Target, a DUF1795 domain-containing protein from Enterobacterales: MNNRLICLEGTLDFKEEIRTQSINIVSFRQGQQITISHERLPAGRTFAQQLSVQLDAAQKDFNQFSFVKMDELNEGDMFADTIQIIFTFITGTGQKVWQVTFASCLNGNEIINFTSVYPDKESMRKEISRLRHCVTHFVVSTDA

Starting binder, a nanobody: EVQLVESGGGLVQAGGSLRLSCVASGINLGGDLLAWYRQPPGNERDWVATIGRKGIYYADSVKGRFTVSRDNAKNTLYLQMNSLEPEDTATYYCWDGHNKIWGQGTLVTVSS

Predicted starting complex, target first:
Amino acid sequence: MNNRLICLEGTLDFKEEIRTQSINIVSFRQGQQITISHERLPAGRTFAQQLSVQLDAAQKDFNQFSFVKMDELNEGDMFADTIQIIFTFITGTGQKVWQVTFASCLNGNEIINFTSVYPDKESMRKEISRLRHCVTHFVVSTDA
Amino acid sequence: EVQLVESGGGLVQAGGSLRLSCVASGINLGGDLLAWYRQPPGNERDWVATIGRKGIYYADSVKGRFTVSRDNAKNTLYLQMNSLEPEDTATYYCWDGHNKIWGQGTLVTVSS
Repeated sequence: MNNRLICLEGTLDFKEEIRTQSINIVSFRQGQQITISHERLPAGRTFAQQLSVQLDAAQKDFNQFSFVKMDELNEGDMFADTIQIIFTFITGTGQKVWQVTFASCLNGNEIINFTSVYPDKESMRKEISRLRHCVTHFVVSTDA
Repeated sequence: EVQLVESGGGLVQAGGSLRLSCVASGINLGGDLLAWYRQPPGNERDWVATIGRKGIYYADSVKGRFTVSRDNAKNTLYLQMNSLEPEDTATYYCWDGHNKIWGQGTLVTVSS
């Protein structure tokens, strides 16, 4: 039974099975922030299954969701699999935005999503290399 | 031997229809992430459609005209293409995201 949260600050046990997720937000002086989310997959769930679940949720939850692109990223061998996903949606203020996610699989049972949301297509084209850099330069932490 | 083989391409007049098939051998098609791509002559490969576990997603340029489906008993992914336009001329490839393999492609030519 998976019932323990392990984080940078410590550990906490629950009396029931849990799922955990961590999120880091990286902000820059200029340009869109990067959100890095991490979660462990349930036993038996594959990376492809998790991506499909995430796409289903996005289509259901986002206003005027429109899928733009899905491509394999084959640069470097830091992750077992990385898929680039681009879609658009309309924000609460009526603005069409572009979301880019590099969904990466670590060790077959962990997913790390590197995401930015851009206000227009030109901003996305100008800044996407910063987001891609995270994927190609990510280094797994060790507990020394 | 593990492979995906596309078929059903050919020459068709604008406004016509074609159905492409992608048959997997040596593996079962990954059930949760399958896609069609196309490469127009002299251009980069473009995403066409994805079929996931529950959702089916299409590029804006093909919405309403193309339909993706699958037949698990035949281990086959399909692309039904209706109202074809000259701009749809391309080599079409299937992709299995679970098994991380590509087909060899089938050429579709749409004449005006």

Residues are numbered sequentially along each chain, not by an antibody scheme. All structures and binding outcomes described here came from computer prediction rather than measurement.

The site combined a helical stretch of the target, from A48 to Q59, with strand residues including F67 to E72 and D81 to I83. The nanobody's CDR1 and CDR2 met the helix and neighbouring strand, while CDR3 reached T46, M70, E72, D81 and I83. In the binder's framework, W47 lay against the target's F67, V68 and K69, and Y37 hydrogen-bonded to the backbone of its M70.

Each variant was made from, and compared with, the best design so far, called the template. Replacements always refer to the binder.

## Variant 1: L33→A

L33, in CDR1, packed against the target's A48, L51 and M70. The variant carrying L33→A was predicted to bind far more weakly than the template, and had no reliable pose. Alanine keeps only a methyl group, so it probably left this hydrophobic patch between helix and strand unfilled. The template was kept.

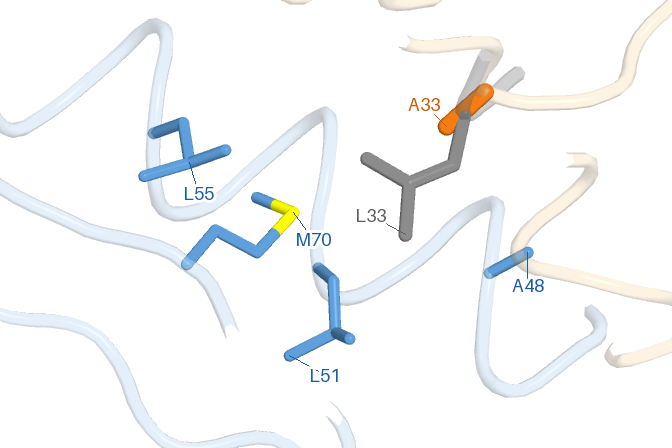
L33→A, overlaid on the template's pose near target A48, L51, L55 and M70, with the old side chain gray, the new one orange and target residues blue. Each close-up shows one of several predicted models, with close polar atoms joined by dashes; some don't hold up in repeat predictions, and the text doesn't count them.

## Variant 2: G52→D/Y57→D

In CDR2, G52 grazed the target's S52. Y57 packed on target L55, Q59, F65 and F67, and hydrogen-bonded to D56 and the L55 backbone. With G52→D/Y57→D in place, predicted binding fell sharply, and the model could not place the binder with confidence. Losing the aromatic ring and adding negative charges near target D56 could both have hurt, but the replacements were not separated. Neither was retained.

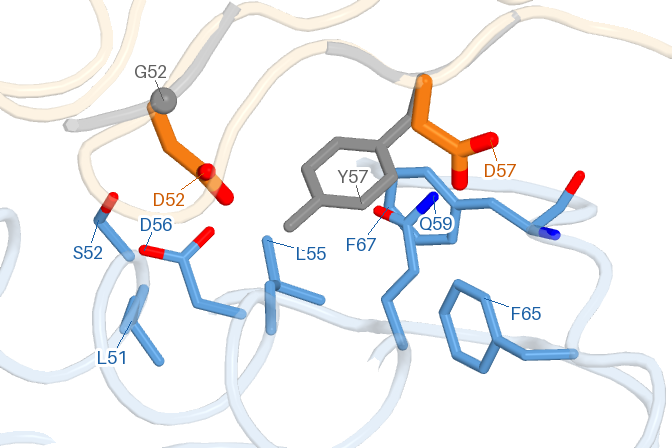
G52→D/Y57→D, overlaid on the template's pose near target S52, L55, D56, Q59, F65 and F67.

## Variant 3: R53→S

R53, in CDR2, made a backbone hydrogen bond with the target's S52. With R53→S applied, modelled binding was about maintained. Serine preserved that bond and added another to the same residue, while the binder's K54 lost its packing on target D56. The long, charged side chain therefore seemed dispensable here. The template stayed unchanged.

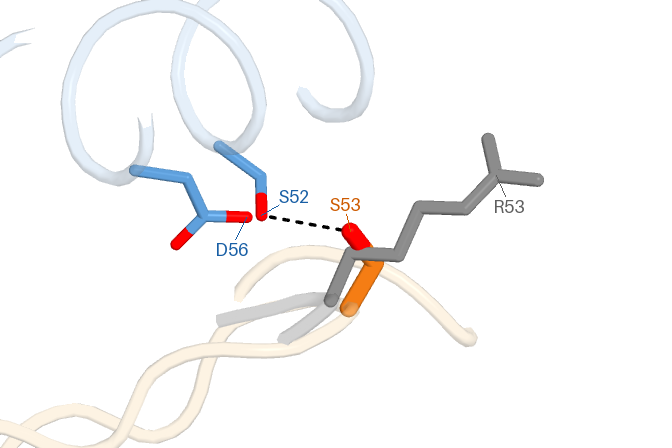
R53→S beside target S52 and D56.

## Variant 4: D32→K

D32, in CDR1, packed on and hydrogen-bonded to the target's Q49, and made a backbone hydrogen bond with its S52. Binding of the D32→K variant was computed to be far weaker than the template's, with no dependable pose. Lysine reverses the charge, is longer and cannot accept hydrogen bonds through its side chain, so it may have fitted poorly against the helix. Aspartate stayed.

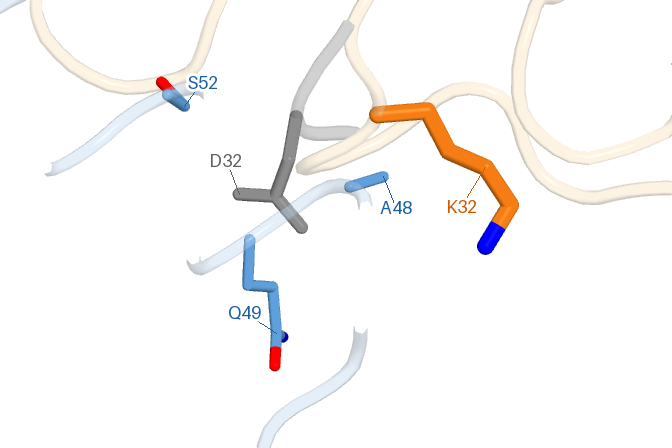
D32→K, overlaid on the template's pose near target A48, Q49 and S52.

## Variant 5: K100→R

K100, in CDR3, lay against the target's D81 and formed a salt bridge with it. With K100→R in place, predicted binding rose. Arginine made the same kinds of contact, so the contacts alone did not explain the gain. Its broad guanidinium group may pair better with a carboxylate than lysine's amine does. This variant became the template.

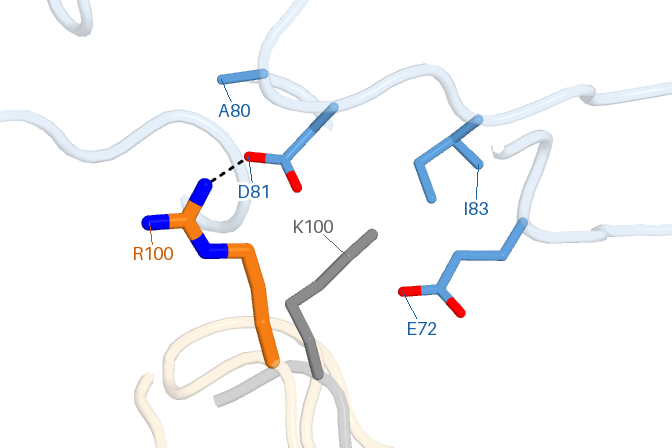
K100→R among target E72, A80, D81 and I83.

## Variant 6: L33→I/G55→T

L33 rested on the target's A48, L51 and M70, while G55, in CDR2, only brushed its D56 and Q59. With L33→I/G55→T applied, expected binding was greatly reduced, and no convincing pose emerged. Both incoming residues branch next to the backbone, which could have altered the fit at 33 or strained the loop at 55. Their effects could not be told apart, and both were dropped.

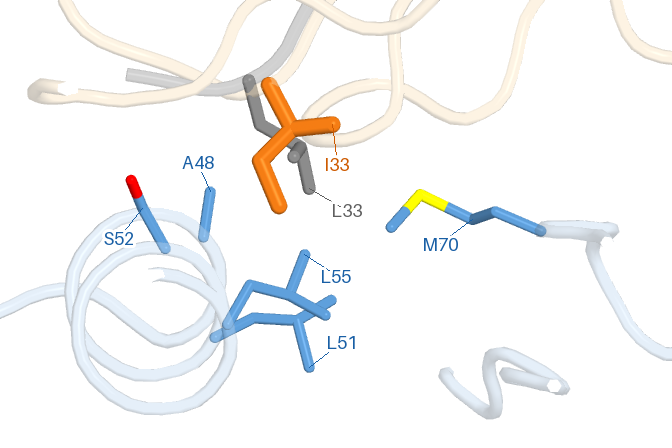
L33→I near target A48, L51, S52, L55 and M70.

## Variant 7: D32→H/K54→N

D32 packed on the target's Q49 and kept its backbone hydrogen bond with S52. K54, in CDR2, leaned on target D56. The D32→H/K54→N variant was predicted to bind far less well than the template, and its placement was uncertain. A ring may have suited position 32 poorly, and asparagine removed a positive charge beside an acid, but this pair could not show which mattered. The template stood.

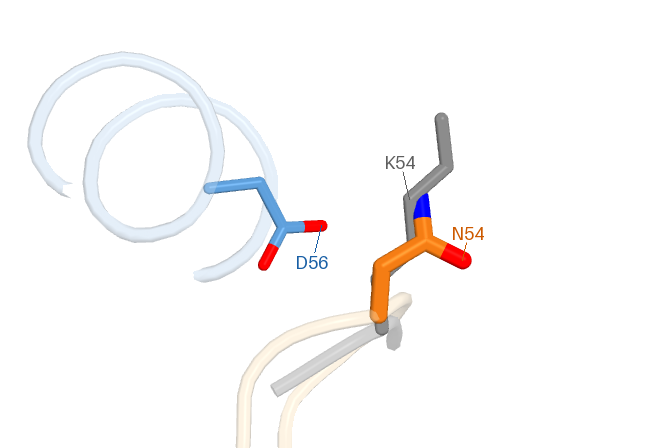
K54→N next to target D56.

## Variant 8: L33→V

The leucine at 33 still spanned the target's A48, L51 and M70. With L33→V in place, computed binding dropped steeply and the pose became unreliable. Valine is hydrophobic but a carbon shorter than leucine. Together with the alanine result, this suggested that the patch needed enough reach as well as a nonpolar surface. Leucine remained.

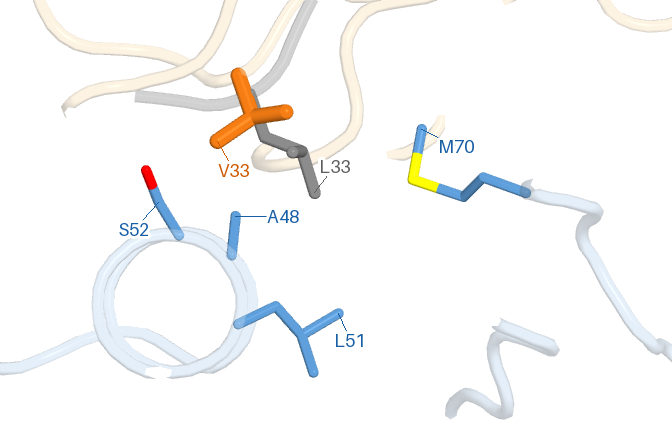
L33→V, overlaid on the template's pose near target A48, L51, S52 and M70.

## Variant 9: D32→T/T50→F

D32 contacted the target's Q49 and S52, and T50, in CDR2, packed on its M70. With D32→T/T50→F applied, modelled binding was much reduced, without a trustworthy pose. Phenylalanine might have crowded M70, or the loss of aspartate might have been enough, since it was common to all three variants at position 32. Neither replacement was carried forward.

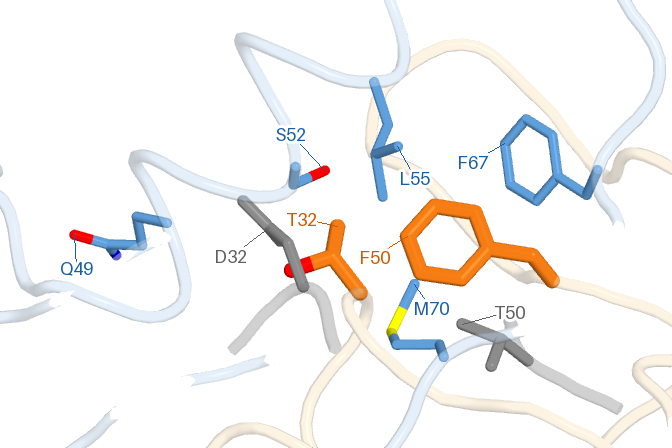
D32→T/T50→F near target Q49, S52, L55, F67 and M70.

## Variant 10: Y57→W

In the current template, Y57 packed on the target's L55, Q59, F65 and F67 and hydrogen-bonded to Q59. Predicted binding of the Y57→W variant was stronger than the template's. Tryptophan kept these contacts except the one with F65. Its larger ring plausibly covered the hydrophobic surface of target L55 and F67 better while still offering a hydrogen-bond donor. The new template carried R100 and W57.

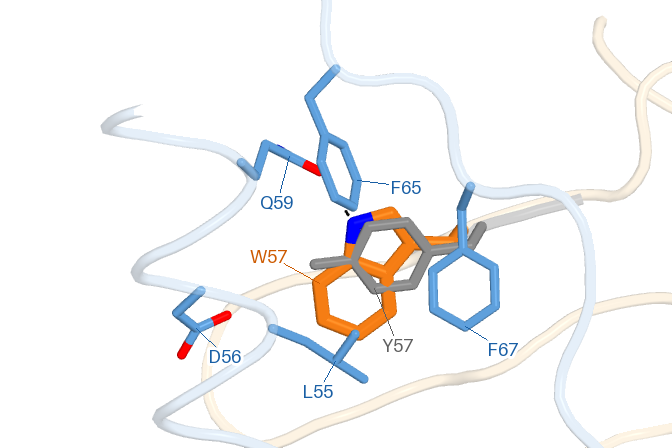
Y57→W among target L55, D56, Q59, F65 and F67.

## Variant 11: G52→A

The binder's G52 made only glancing contact with the target's S52. With G52→A in place, expected binding stayed about level. The new methyl group packed on that serine, and binder K54 gained a backbone hydrogen bond with target D56, but binder R53 came close to the like-charged target R45. These changes may have offset one another. Glycine was retained.

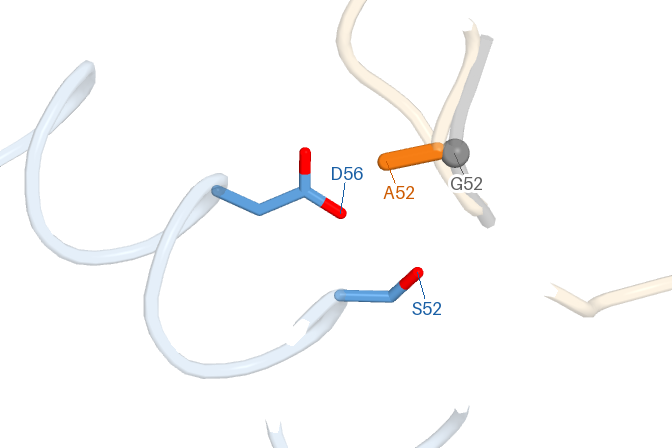
G52→A beside target S52 and D56.

## Variant 12: K54→L/G55→N

K54 packed on the target's D56, and G55 made a backbone hydrogen bond with the same residue. With K54→L/G55→N applied, predicted binding was enhanced. Leucine continued to pack on D56, and asparagine hydrogen-bonded to it. Elsewhere, binder T50 gained packing on target F67, while binder W57 lost its packing on target Q59. An amide is a suitable partner for a carboxylate, and the loop may have settled differently, but neither replacement could be credited alone. Both joined the template.

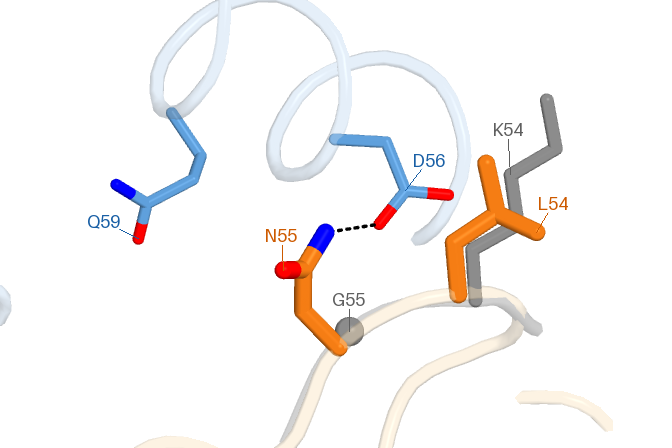
K54→L/G55→N near target D56 and Q59.

## Variant 13: L33→A/Y58→V

L33 sat against the target's A48, L51 and M70, whereas Y58, in CDR2, scarcely reached its F67. The L33→A/Y58→V variant was computed to bind far more weakly than the template, with no credible pose. Alanine at 33 had done the same by itself, so it was the likely cause, and little could be learned about position 58. The template was unchanged.

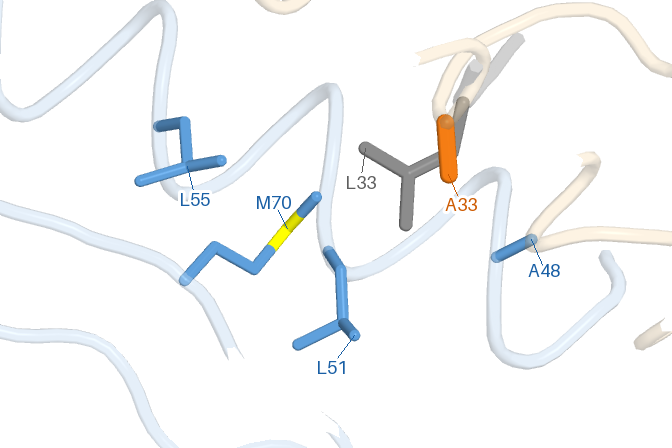
L33→A, overlaid on the template's pose near target A48, L51, L55 and M70.

## Variant 14: L33→W/A35→W

Near L33 and its patch of target A48, L51 and M70, the CDR1 residue A35 lightly touched the same methionine. With L33→W/A35→W in place, predicted binding fell heavily, and the binder could not be positioned reliably. Two large rings probably overfilled the space around target M70, although either alone might have been responsible. Both were discarded.

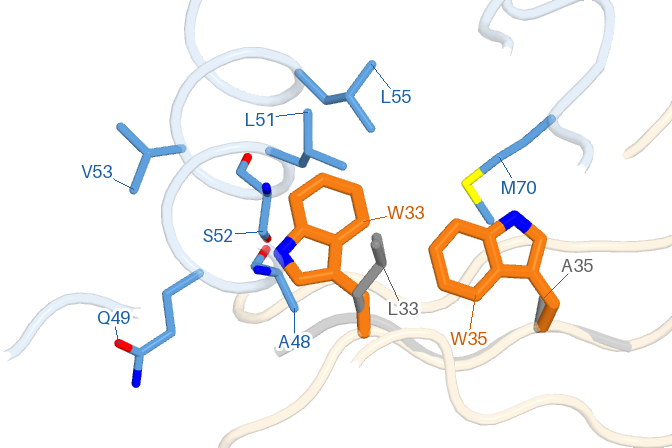
L33→W/A35→W, overlaid on the template's pose near target A48, L51, S52, L55 and M70.

## Variant 15: G52→H

G52 again lay just within reach of the target's S52. With G52→H applied, modelled binding was greatly reduced. The binder adopted a different pose, in which histidine packed on target A48, M70 and I83. The original arrangement apparently had room for alanine's methyl group but not for a ring. The template kept its glycine.

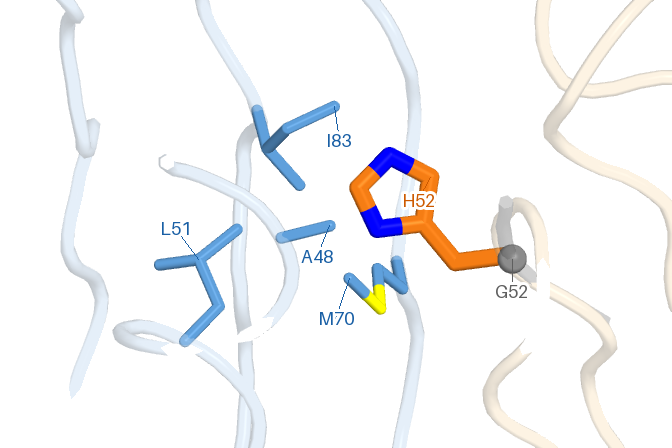
G52→H near target A48, M70 and I83, with the template overlaid on the variant's pose.

## Variant 16: L54→N

L54 packed on the target's D56. Predicted binding of the L54→N variant was on par with the template's. Asparagine kept the packing and added a hydrogen bond to D56, so this position seemed not to need a hydrophobic side chain. That also made D32→H the likelier problem in variant 7, though the templates differed. Leucine stayed.

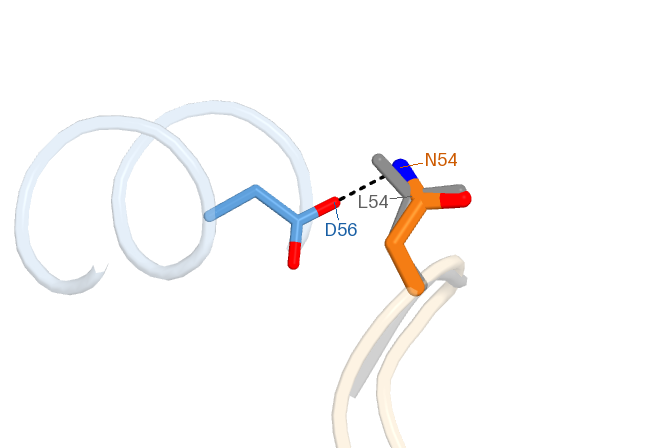
L54→N next to target D56.

## The final design

The best design was variant 12, carrying K54→L/G55→N/Y57→W/K100→R: EVQLVESGGGLVQAGGSLRLSCVASGINLGGDLLAWYRQPPGNERDWVATIGRLNIWYADSVKGRFTVSRDNAKNTLYLQMNSLEPEDTATYYCWDGHNRIWGQGTLVTVSS

It was predicted to bind far better than the starting nanobody, and its interface was modelled with confidence. In that model, binder R100 formed salt bridges with both E72 and D81 of the target and packed on I83. Binder W95 and W102 hydrogen-bonded to target E72, binder R53 formed a salt bridge with target D56, and binder W57 touched target F65 again.

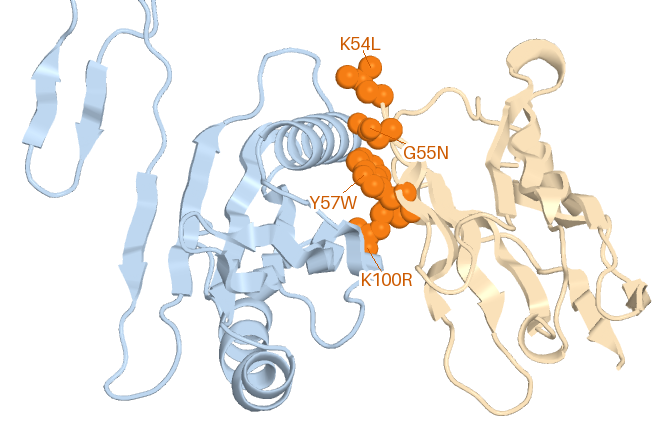
The whole final complex, with the target pale blue, the binder pale orange and side chains that differ from the start as orange spheres.

## What this target wants

The predictions favored leucine at binder position 33, against target A48, L51 and M70, and aspartate at 32, beside target Q49 and S52. They preferred tryptophan to tyrosine at 57, over target L55 and F67, and arginine to lysine at 100, facing the target's acidic E72 and D81. Around target D56, they favored asparagine at 55 together with either leucine or asparagine at 54. Position 52 tolerated glycine or alanine, and 53 arginine or serine. Binder Y37, W47, W95, H98 and W102 also made contacts but were never varied.

The clearest things to avoid, according to the predictions, were a shorter side chain at 33, lysine at 32 and histidine at 52. Extra bulk near target M70 and acids near target D56 also looked unfavorable, although that evidence came only from paired replacements.